Engineer: The target is an adenylate/guanylate cyclase domain-containing protein from an unclassified Bradyrhizobium, possibly a single domain: MGNQVWRRLLDNHDQLAKQIVDKHRGNLIKTTGDGILATFDGPGRAVRCALTFAGAAKQIGLSLRLGLHTGEIEVRGGDIGGIAVHAAARVMAKCGAEEVMVSRVVTDLVAGAGLKFDERGVHELKGLPGRWGLFAERIGASFS

The starting binder is an antibody Fv: VH: QVQLQESGPGLVKPSQTLSLTCTVSAYSFDFLAEWNWIRQHPGKGLEWIGYIDGLGNINYNPSLKSRVTISRDTSKNQFSLKLSSVTAADTAVYYCARLPMLRGGLSWGQGTTLTVSS VL: DIQMTQSPSSLSASVGDRVTITCRASQNIFNELAWYQQKPGKVPKPLIYSASTLQSGVPSRFSGSGSGTDFTLTISSLQPEDVATYFCHQDDSSPDTFGAGTKLELK

Co-folded model of the target and the binder:
Amino acid sequence: MGNQVWRRLLDNHDQLAKQIVDKHRGNLIKTTGDGILATFDGPGRAVRCALTFAGAAKQIGLSLRLGLHTGEIEVRGGDIGGIAVHAAARVMAKCGAEEVMVSRVVTDLVAGAGLKFDERGVHELKGLPGRWGLFAERIGASFS
Amino acid sequence: QVQLQESGPGLVKPSQTLSLTCTVSAYSFDFLAEWNWIRQHPGKGLEWIGYIDGLGNINYNPSLKSRVTISRDTSKNQFSLKLSSVTAADTAVYYCARLPMLRGGLSWGQGTTLTVSS
Amino acid sequence: DIQMTQSPSSLSASVGDRVTITCRASQNIFNELAWYQQKPGKVPKPLIYSASTLQSGVPSRFSGSGSGTDFTLTISSLQPEDVATYFCHQDDSSPDTFGAGTKLELK
């Protein structure tokens, strides 16, 4: 089972993000004021957490940018890393305000969940090999 | 907040290798950041040299790639720049800088002036 | 390499003036543009990242706009302490590149 990696960018409410990630049994990796990064051990859990968090945040007036990618995390000699972690951060970097930006792999995993994504083109992501198809959904606007 | 301090020689002779070290304090290396070297030539703009990220991946400016090496020593909270075969054109203020991958712009060190002169 | 064309190269304005500085990328960089202020003898300071997001601690008179290839830094009411050189920076594609700078002076 591969680890799921996704990222949230929070303006001033890092404590709320930590609470929501913990509630969905995520692993909070980044705890500084630079933003929030979380991992999940299942693809459905990560996507469900992102959607629930985006919806809840919008209802209380928070404008979030969320980037999601799924892939394996490499563990070598006690180190944790992998292309998937950086891919999630690079996907979030392409995200506009109040958007969820995902890689093609994530769209494939949530096919049939009633979610609709607008294609945002093919990108070269800095520091990553290959070309990446990116997709977006606006929080609260596209749900029906 | 993260603090960055460059150290190295102030003067290097042509054809020698420049060696600079950036000491990171207040925080350890975080893995969602790029640790950059950037230089500012006299009377000219800024030139990105390259970075090492928290996972150890390295990316160099292609214009300098044949002469540049960036490395990291996590036990000392340091990352380093070596630039070989220097000429007068390499005279500049050299900065180390952290670029967070989540939010925020570059946080710059104090800069160190390198002069290449025979 | 992505060329960042910054204009004007220099600018004189009075206290209270609205100042605009532009930066144009040679290809689409989405919103991966930042603005930096460098005062003489000082290190660059971040002002704006992701094209329009204000860096913490930067006065609200600074704002950024644009996406794709055309970006603008605006100072809504110039203050004496804003005299500096301003640079744009793209980190969408390697190598990172900077604009040549805009030197802002008081009249």

How does it sit?

Analyst: All structures and binding effects here are computed predictions, not experimental results. Numbering is sequential along each chain; binder residues carry VH or VL, and unprefixed residues are the target's.

Acidic side chains meet a basic patch: VH Glu34 forms salt bridges with Arg90 and Lys126, VL Asp96 with Lys126, and VL Glu32 and VL Asp92 with Lys94. VH Leu32 and VH Met101 lie against the helix bearing Val85, His86 and Ala89. Each candidate is compared with the parent, the best design so far.

Engineer: What does VH p.Leu102Trp do in CDR-H3?

Analyst: Predicted binding is greatly reduced. The leucine grazes Lys30, Leu37 and Met92, while the tryptophan candidate has no reliable pose. The indole may be too bulky.

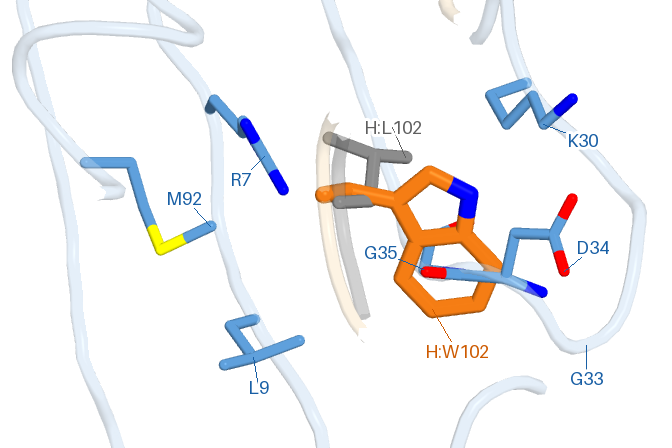
VH p.Leu102Trp overlaid on the parent's pose near Lys30 and Met92, with the old side chain gray, the new one orange and target residues blue. The close-ups each come from a single predicted structure, whose polar contacts are dashed; only those that persist from model to model count as bonds in the text.

Engineer: And VH p.Pro100Arg and p.Arg103Tyr in CDR-H3, with VL p.Thr53Glu in CDR-L2?

Analyst: The modelled interaction gets much weaker, with no dependable placement. VH Arg103 rests against Asp34 in the parent, so a favorable charge may be lost. VH Pro100 has no steady contact but may shape the loop.

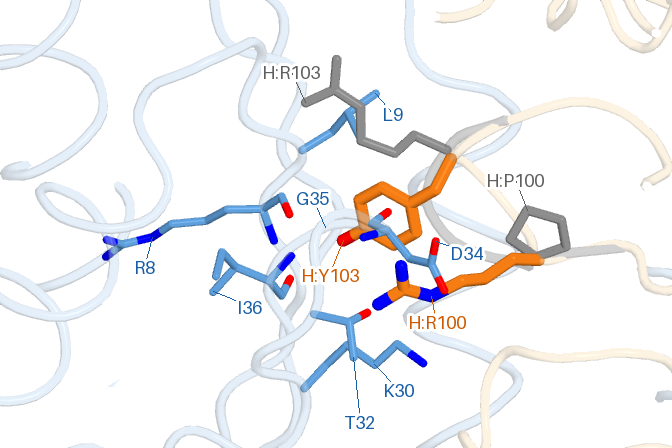
VH p.Arg103Tyr and p.Pro100Arg overlaid on the parent's pose, with Thr32 and Asp34.

Engineer: What about VH p.Leu102Phe?

Analyst: It is predicted to weaken binding sharply. The pose is again uncertain, suggesting that the space beside Leu37 and Met92 suits leucine better than a rigid ring.

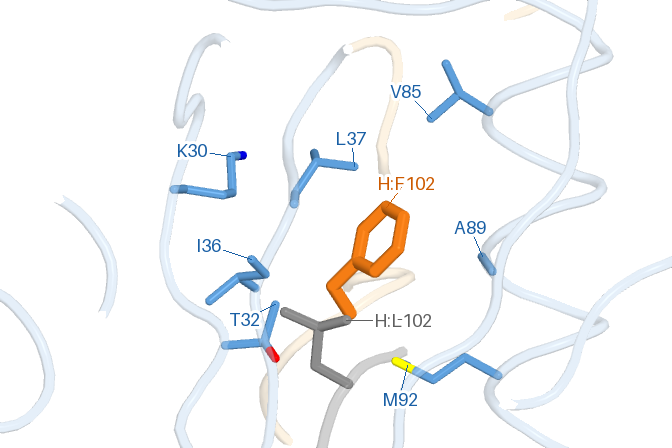
VH p.Leu102Phe with Thr32, Leu37 and Met92.

Engineer: How about VH p.Glu34Asp in CDR-H1, with VL p.Thr53Glu and, in CDR-L3, VL p.Asp91Trp?

Analyst: This candidate is far inferior by the score and cannot be placed reliably. The shorter acid may reach Arg90 and Lys126 less easily, or tryptophan may crowd Lys126.

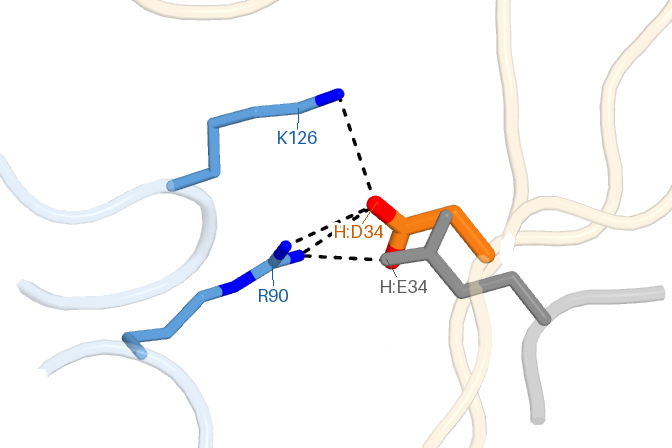
VH p.Glu34Asp with Arg90 and Lys126.

Engineer: What happens with VH p.Tyr51Trp in CDR-H2?

Analyst: It is expected to reduce affinity greatly in this parent. The tyrosine lies against Lys126, and without a trustworthy pose for tryptophan, the contacts offer no explanation.

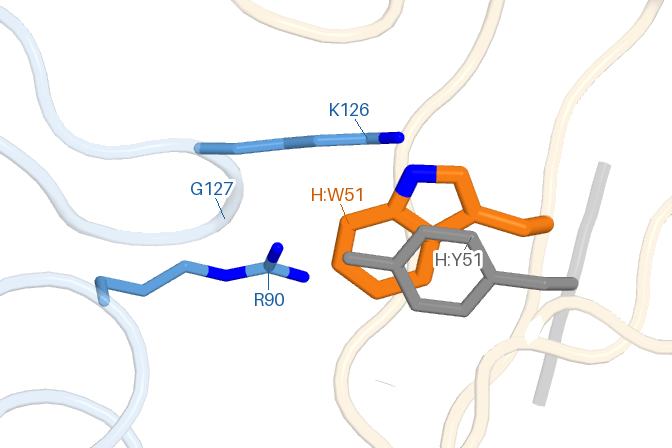
VH p.Tyr51Trp with Arg90, Lys126 and Gly127.

Engineer: And VH p.Leu55Met in CDR-H2, with VL p.Asn31Thr and p.Glu32Trp in CDR-L1?

Analyst: Predicted binding is severely reduced, and no clear pose emerges. The changes replace a leucine fitted against Gly82 and His86 and remove an acid paired with Lys94, but their effects cannot be separated.

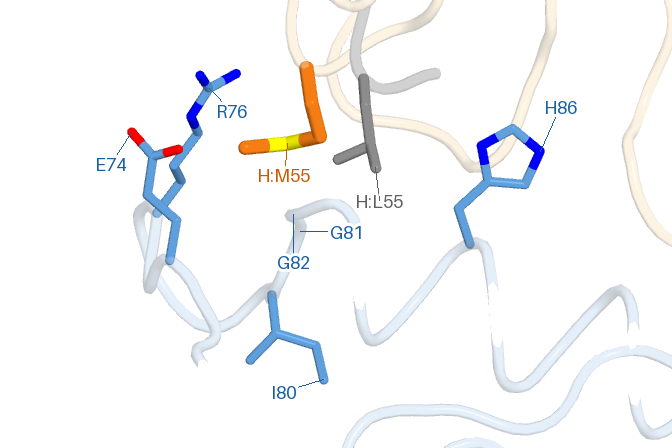
VH p.Leu55Met with Gly82 and His86.

Engineer: What of VH p.Asp30Arg in CDR-H1, with VL p.Glu32Arg and p.Asp92His?

Analyst: The modelled interaction gets far weaker, and its geometry is uncertain. Both acids paired with Lys94 disappear, plausibly leaving that charge without a partner.

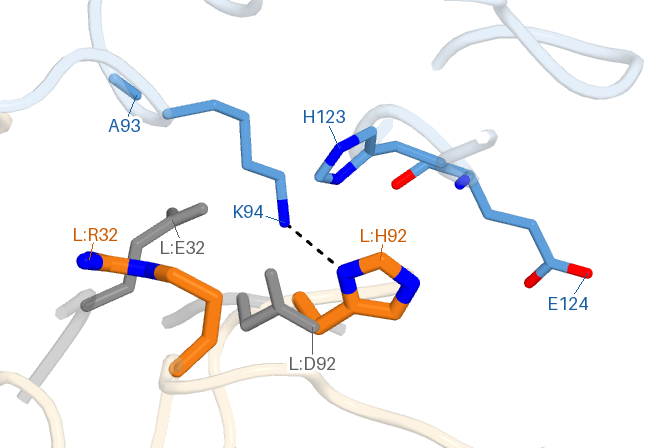
VL p.Asp92His and p.Glu32Arg with Ala93, Lys94 and His123.

Engineer: What does VL p.Asn31Ala do?

Analyst: Predicted binding is improved, and this becomes the parent. Asparagine brushes Arg65, Ala93 and Cys95; alanine brushes only Cys95. Trimming a polar group with no firm partner may let neighboring residues settle.

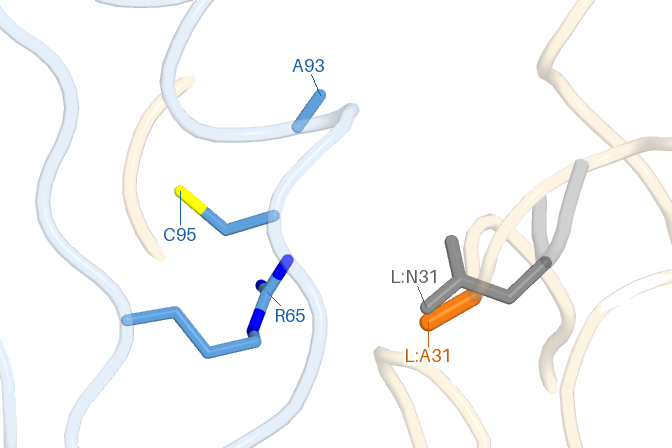
VL p.Asn31Ala with Arg65, Ala93 and Cys95.

Engineer: And VH p.Asp30Arg and p.Phe31Glu in CDR-H1, with VH p.Gly105Leu in CDR-H3?

Analyst: Together they are expected to enhance affinity, and all carry forward. VH Arg30 meets Arg76 with a backbone hydrogen bond, despite their like charges. VH Glu31 gives up phenylalanine's contacts with Arg76, Gly81 and His86, and VH Leu105 makes no lasting contact. Elsewhere, VL Tyr49 comes against Asp34. This mixed picture singles out no one change.

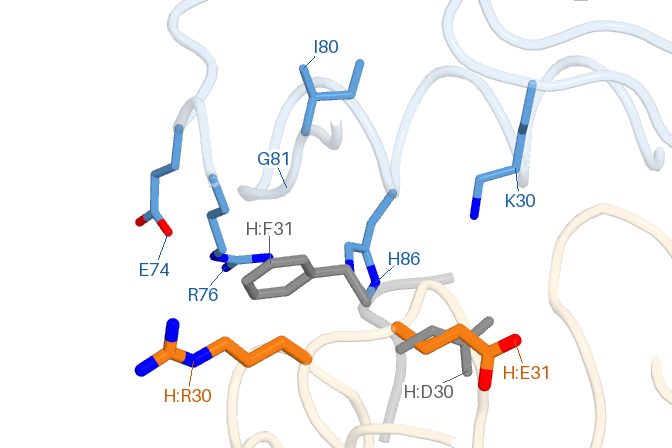
VH p.Phe31Glu and p.Asp30Arg with Arg76, Gly81 and His86.

Engineer: How about VH p.Leu32Tyr and p.Glu34Tyr, with VL p.Ser50Pro in CDR-L2?

Analyst: They are predicted to weaken binding. VH Tyr32 gains hydrogen bonds to Asp79 and the Ile80 backbone, and the proline meets Leu9 and Arg65. However, the VH Glu34 salt bridges vanish, and VH Met101 leaves Ala89 and Arg90. The new contacts apparently cannot repay those central losses.

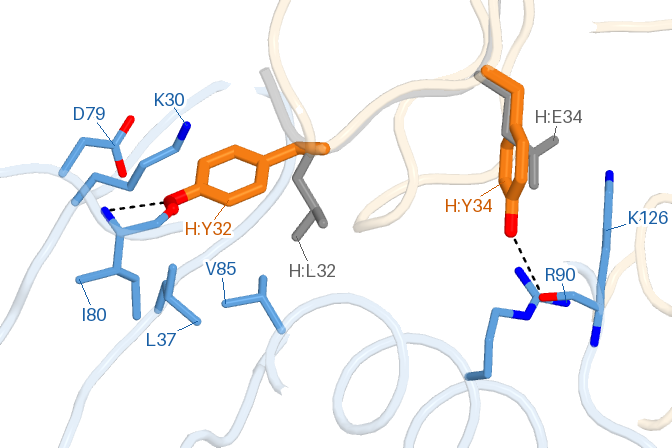
VH p.Leu32Tyr and p.Glu34Tyr with Asp79, Ile80, Arg90 and Lys126.

Engineer: What about VH p.Arg30Lys and p.Leu102Ile, with the framework change VL p.Tyr49Ile?

Analyst: This candidate is inferior by the score. The lysine only skims Arg76, VH Ile102 trades Met92 for Leu37, and VL Ile49 loses tyrosine's hydrogen bond to Asp34. Any of these could contribute.

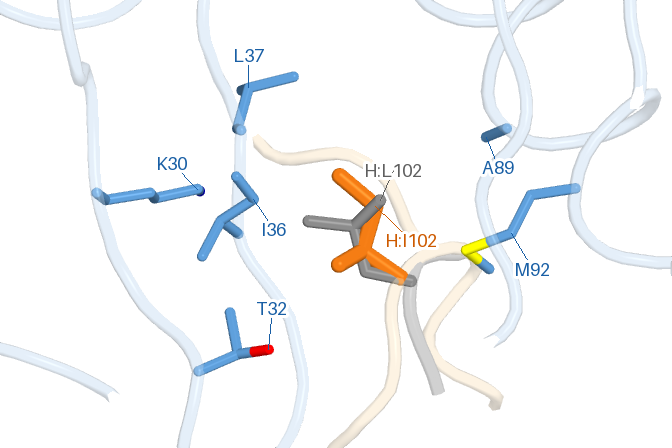
VH p.Leu102Ile with Thr32, Leu37 and Met92.

Engineer: And VH p.Asp53Gly in CDR-H2, with VH p.Leu99Ile and p.Leu102Met in CDR-H3?

Analyst: Predicted binding is greatly reduced, leaving no credible pose. Glycine removes a side chain touching His86 and may loosen the loop, while methionine may disturb leucine's fit against Thr32 and Met92.

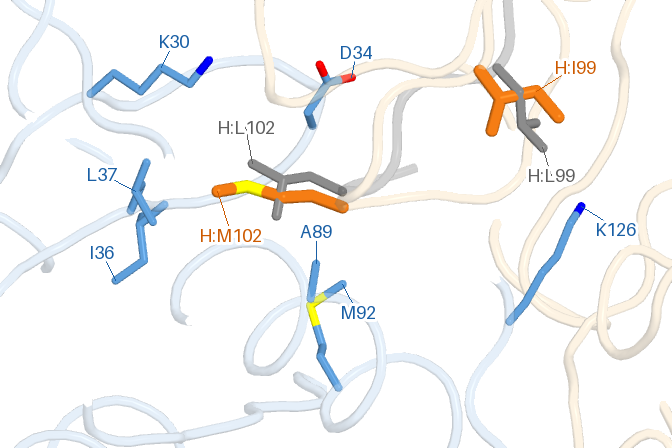
VH p.Leu102Met and p.Leu99Ile with Ala89, Met92 and Lys126.

Engineer: What of VH p.Ala33Asn in CDR-H1, with VH p.Tyr51Trp and VL p.Glu32Arg?

Analyst: The modelled interaction gets stronger, making this the parent. VH Trp51 keeps the Lys126 contact, VL Arg32 stays against Ala93 without the Lys94 salt bridge, and VH Asn33 has no steady partner. VH Arg30 leaves Arg76, while VH Glu31 gains hydrogen bonds to His86 and the Gly82 backbone, so a shift in CDR-H1 may explain the gain. The same tryptophan scores poorly alone in the starting design, suggesting that context matters.

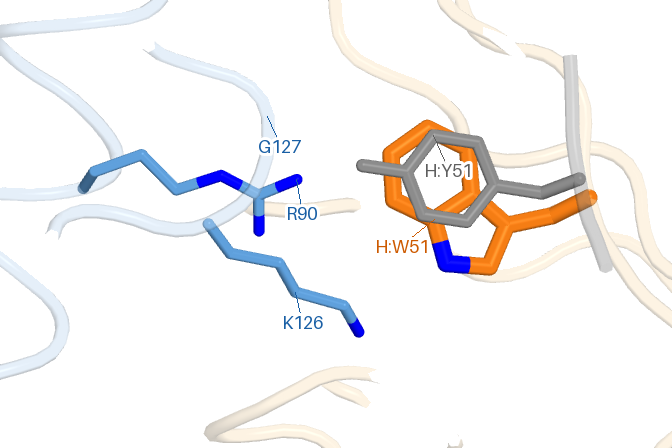
VH p.Tyr51Trp with Arg90, Lys126 and Gly127.

Engineer: How do VH p.Glu31Trp, p.Gly54Asn and p.Leu102Phe fare?

Analyst: They are expected to reduce affinity substantially. Tryptophan lies against Lys30 and Leu37, abandoning glutamate's hydrogen bonds, and VH Leu55 loses Gly82 and Ile83. These losses may matter, though the phenylalanine is also suspect despite retaining Ala89 and Met92. The asparagine, like glycine, just grazes His86.

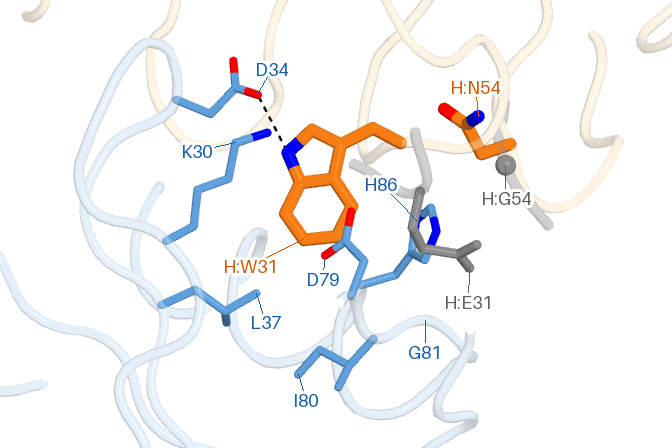
VH p.Glu31Trp and p.Gly54Asn with Lys30, Leu37 and His86.

Engineer: And VL p.Thr53Tyr?

Analyst: Predicted binding is essentially unchanged, so the parent stays. A glancing contact with Asp34 gives way to a hydrogen bond with the Ser63 backbone, perhaps worth little more than bonding to water.

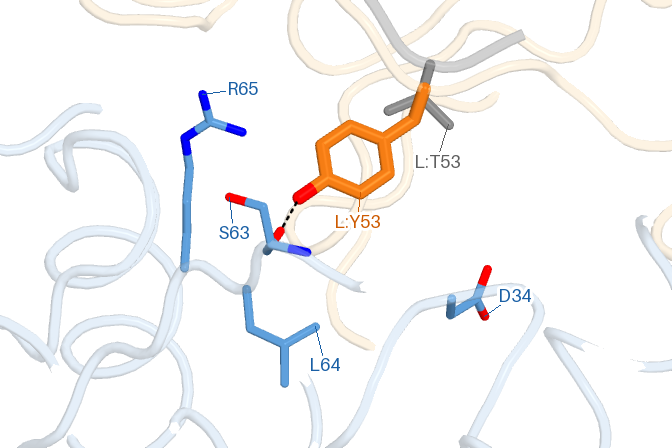
VL p.Thr53Tyr with Asp34, Ser63 and Arg65.

Engineer: What about VH p.Leu32Phe, with VL p.Asp92Leu and p.Asp96Thr in CDR-L3?

Analyst: The candidate is far inferior by the score, with its pose unresolved. It removes acids paired with Lys94 and Lys126, and the ring may crowd the surface around Val85 and Ala89.

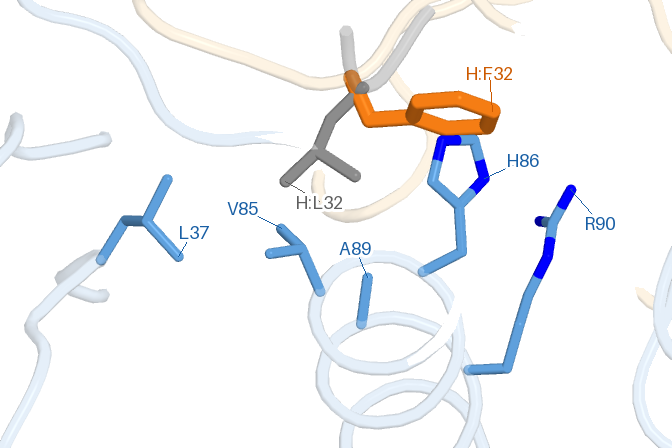
VH p.Leu32Phe overlaid on the parent's pose, with Leu37, Val85 and Ala89.

Engineer: And VH p.Glu31Tyr, p.Glu34Asp and p.Met101Ile?

Analyst: They are predicted to weaken binding greatly. Aspartate keeps the bridges to Arg90 and Lys126, but tyrosine bonds to Glu74 instead of Gly82 and His86, and isoleucine also loses His86. A poorer hold on that histidine is a plausible cause.

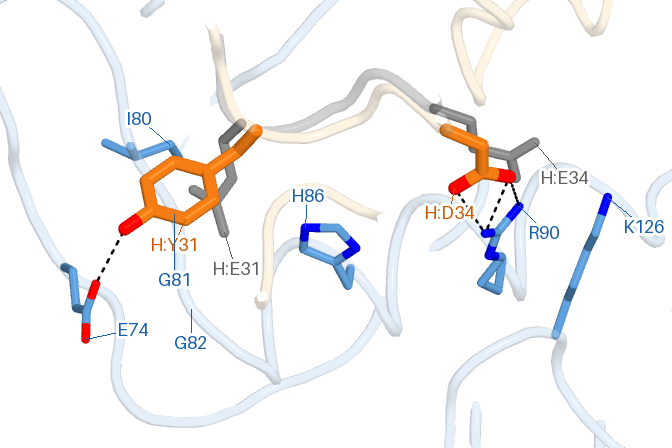
VH p.Glu31Tyr and p.Glu34Asp with Glu74, His86, Arg90 and Lys126.

Engineer: Which design is best overall?

Analyst: It combines VH p.Asp30Arg, p.Phe31Glu, p.Ala33Asn, p.Tyr51Trp and p.Gly105Leu with VL p.Asn31Ala and p.Glu32Arg. It is far superior to the start by the score, with a confidently predicted interface: VH: QVQLQESGPGLVKPSQTLSLTCTVSAYSFRELNEWNWIRQHPGKGLEWIGWIDGLGNINYNPSLKSRVTISRDTSKNQFSLKLSSVTAADTAVYYCARLPMLRGLLSWGQGTTLTVSS VL: DIQMTQSPSSLSASVGDRVTITCRASQNIFARLAWYQQKPGKVPKPLIYSASTLQSGVPSRFSGSGSGTDFTLTISSLQPEDVATYFCHQDDSSPDTFGAGTKLELK

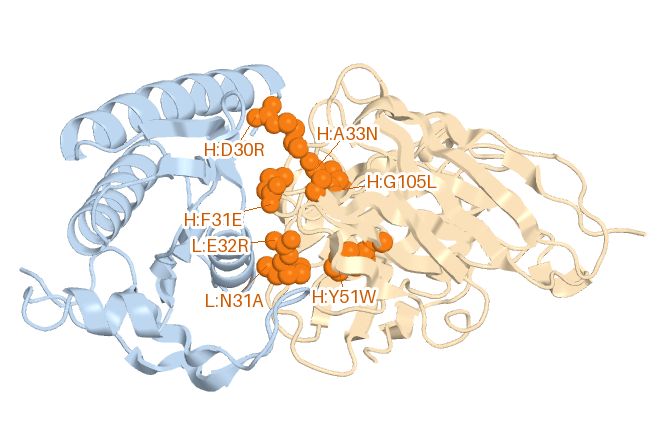
The whole final complex, with the target pale blue, the binder pale orange and side chains differing from the start as orange spheres.

Engineer: What does this target want from a binder?

Analyst: The predictions favor acids facing the basic patch: VH Glu34 for Arg90 and Lys126, VL Asp96 for Lys126, and VL Asp92 for Lys94. An aromatic at VH 51 flanks Lys126, small alanine suits VL 31, and the acid at VL 32 can be dispensable.

Around His86, they favor hydrogen bonding from VH Glu31, contact from VH Asp53, and nonaromatic, hydrophobic packing from VH Leu32, VH Leu55 and VH Met101, with VH Leu102 reaching Met92.

They argue against rings at VH 102, stripping the CDR-L3 acids, and trading central contacts for peripheral ones. Of these warnings, only the first rests on isolated changes; the others are inferred from combinations.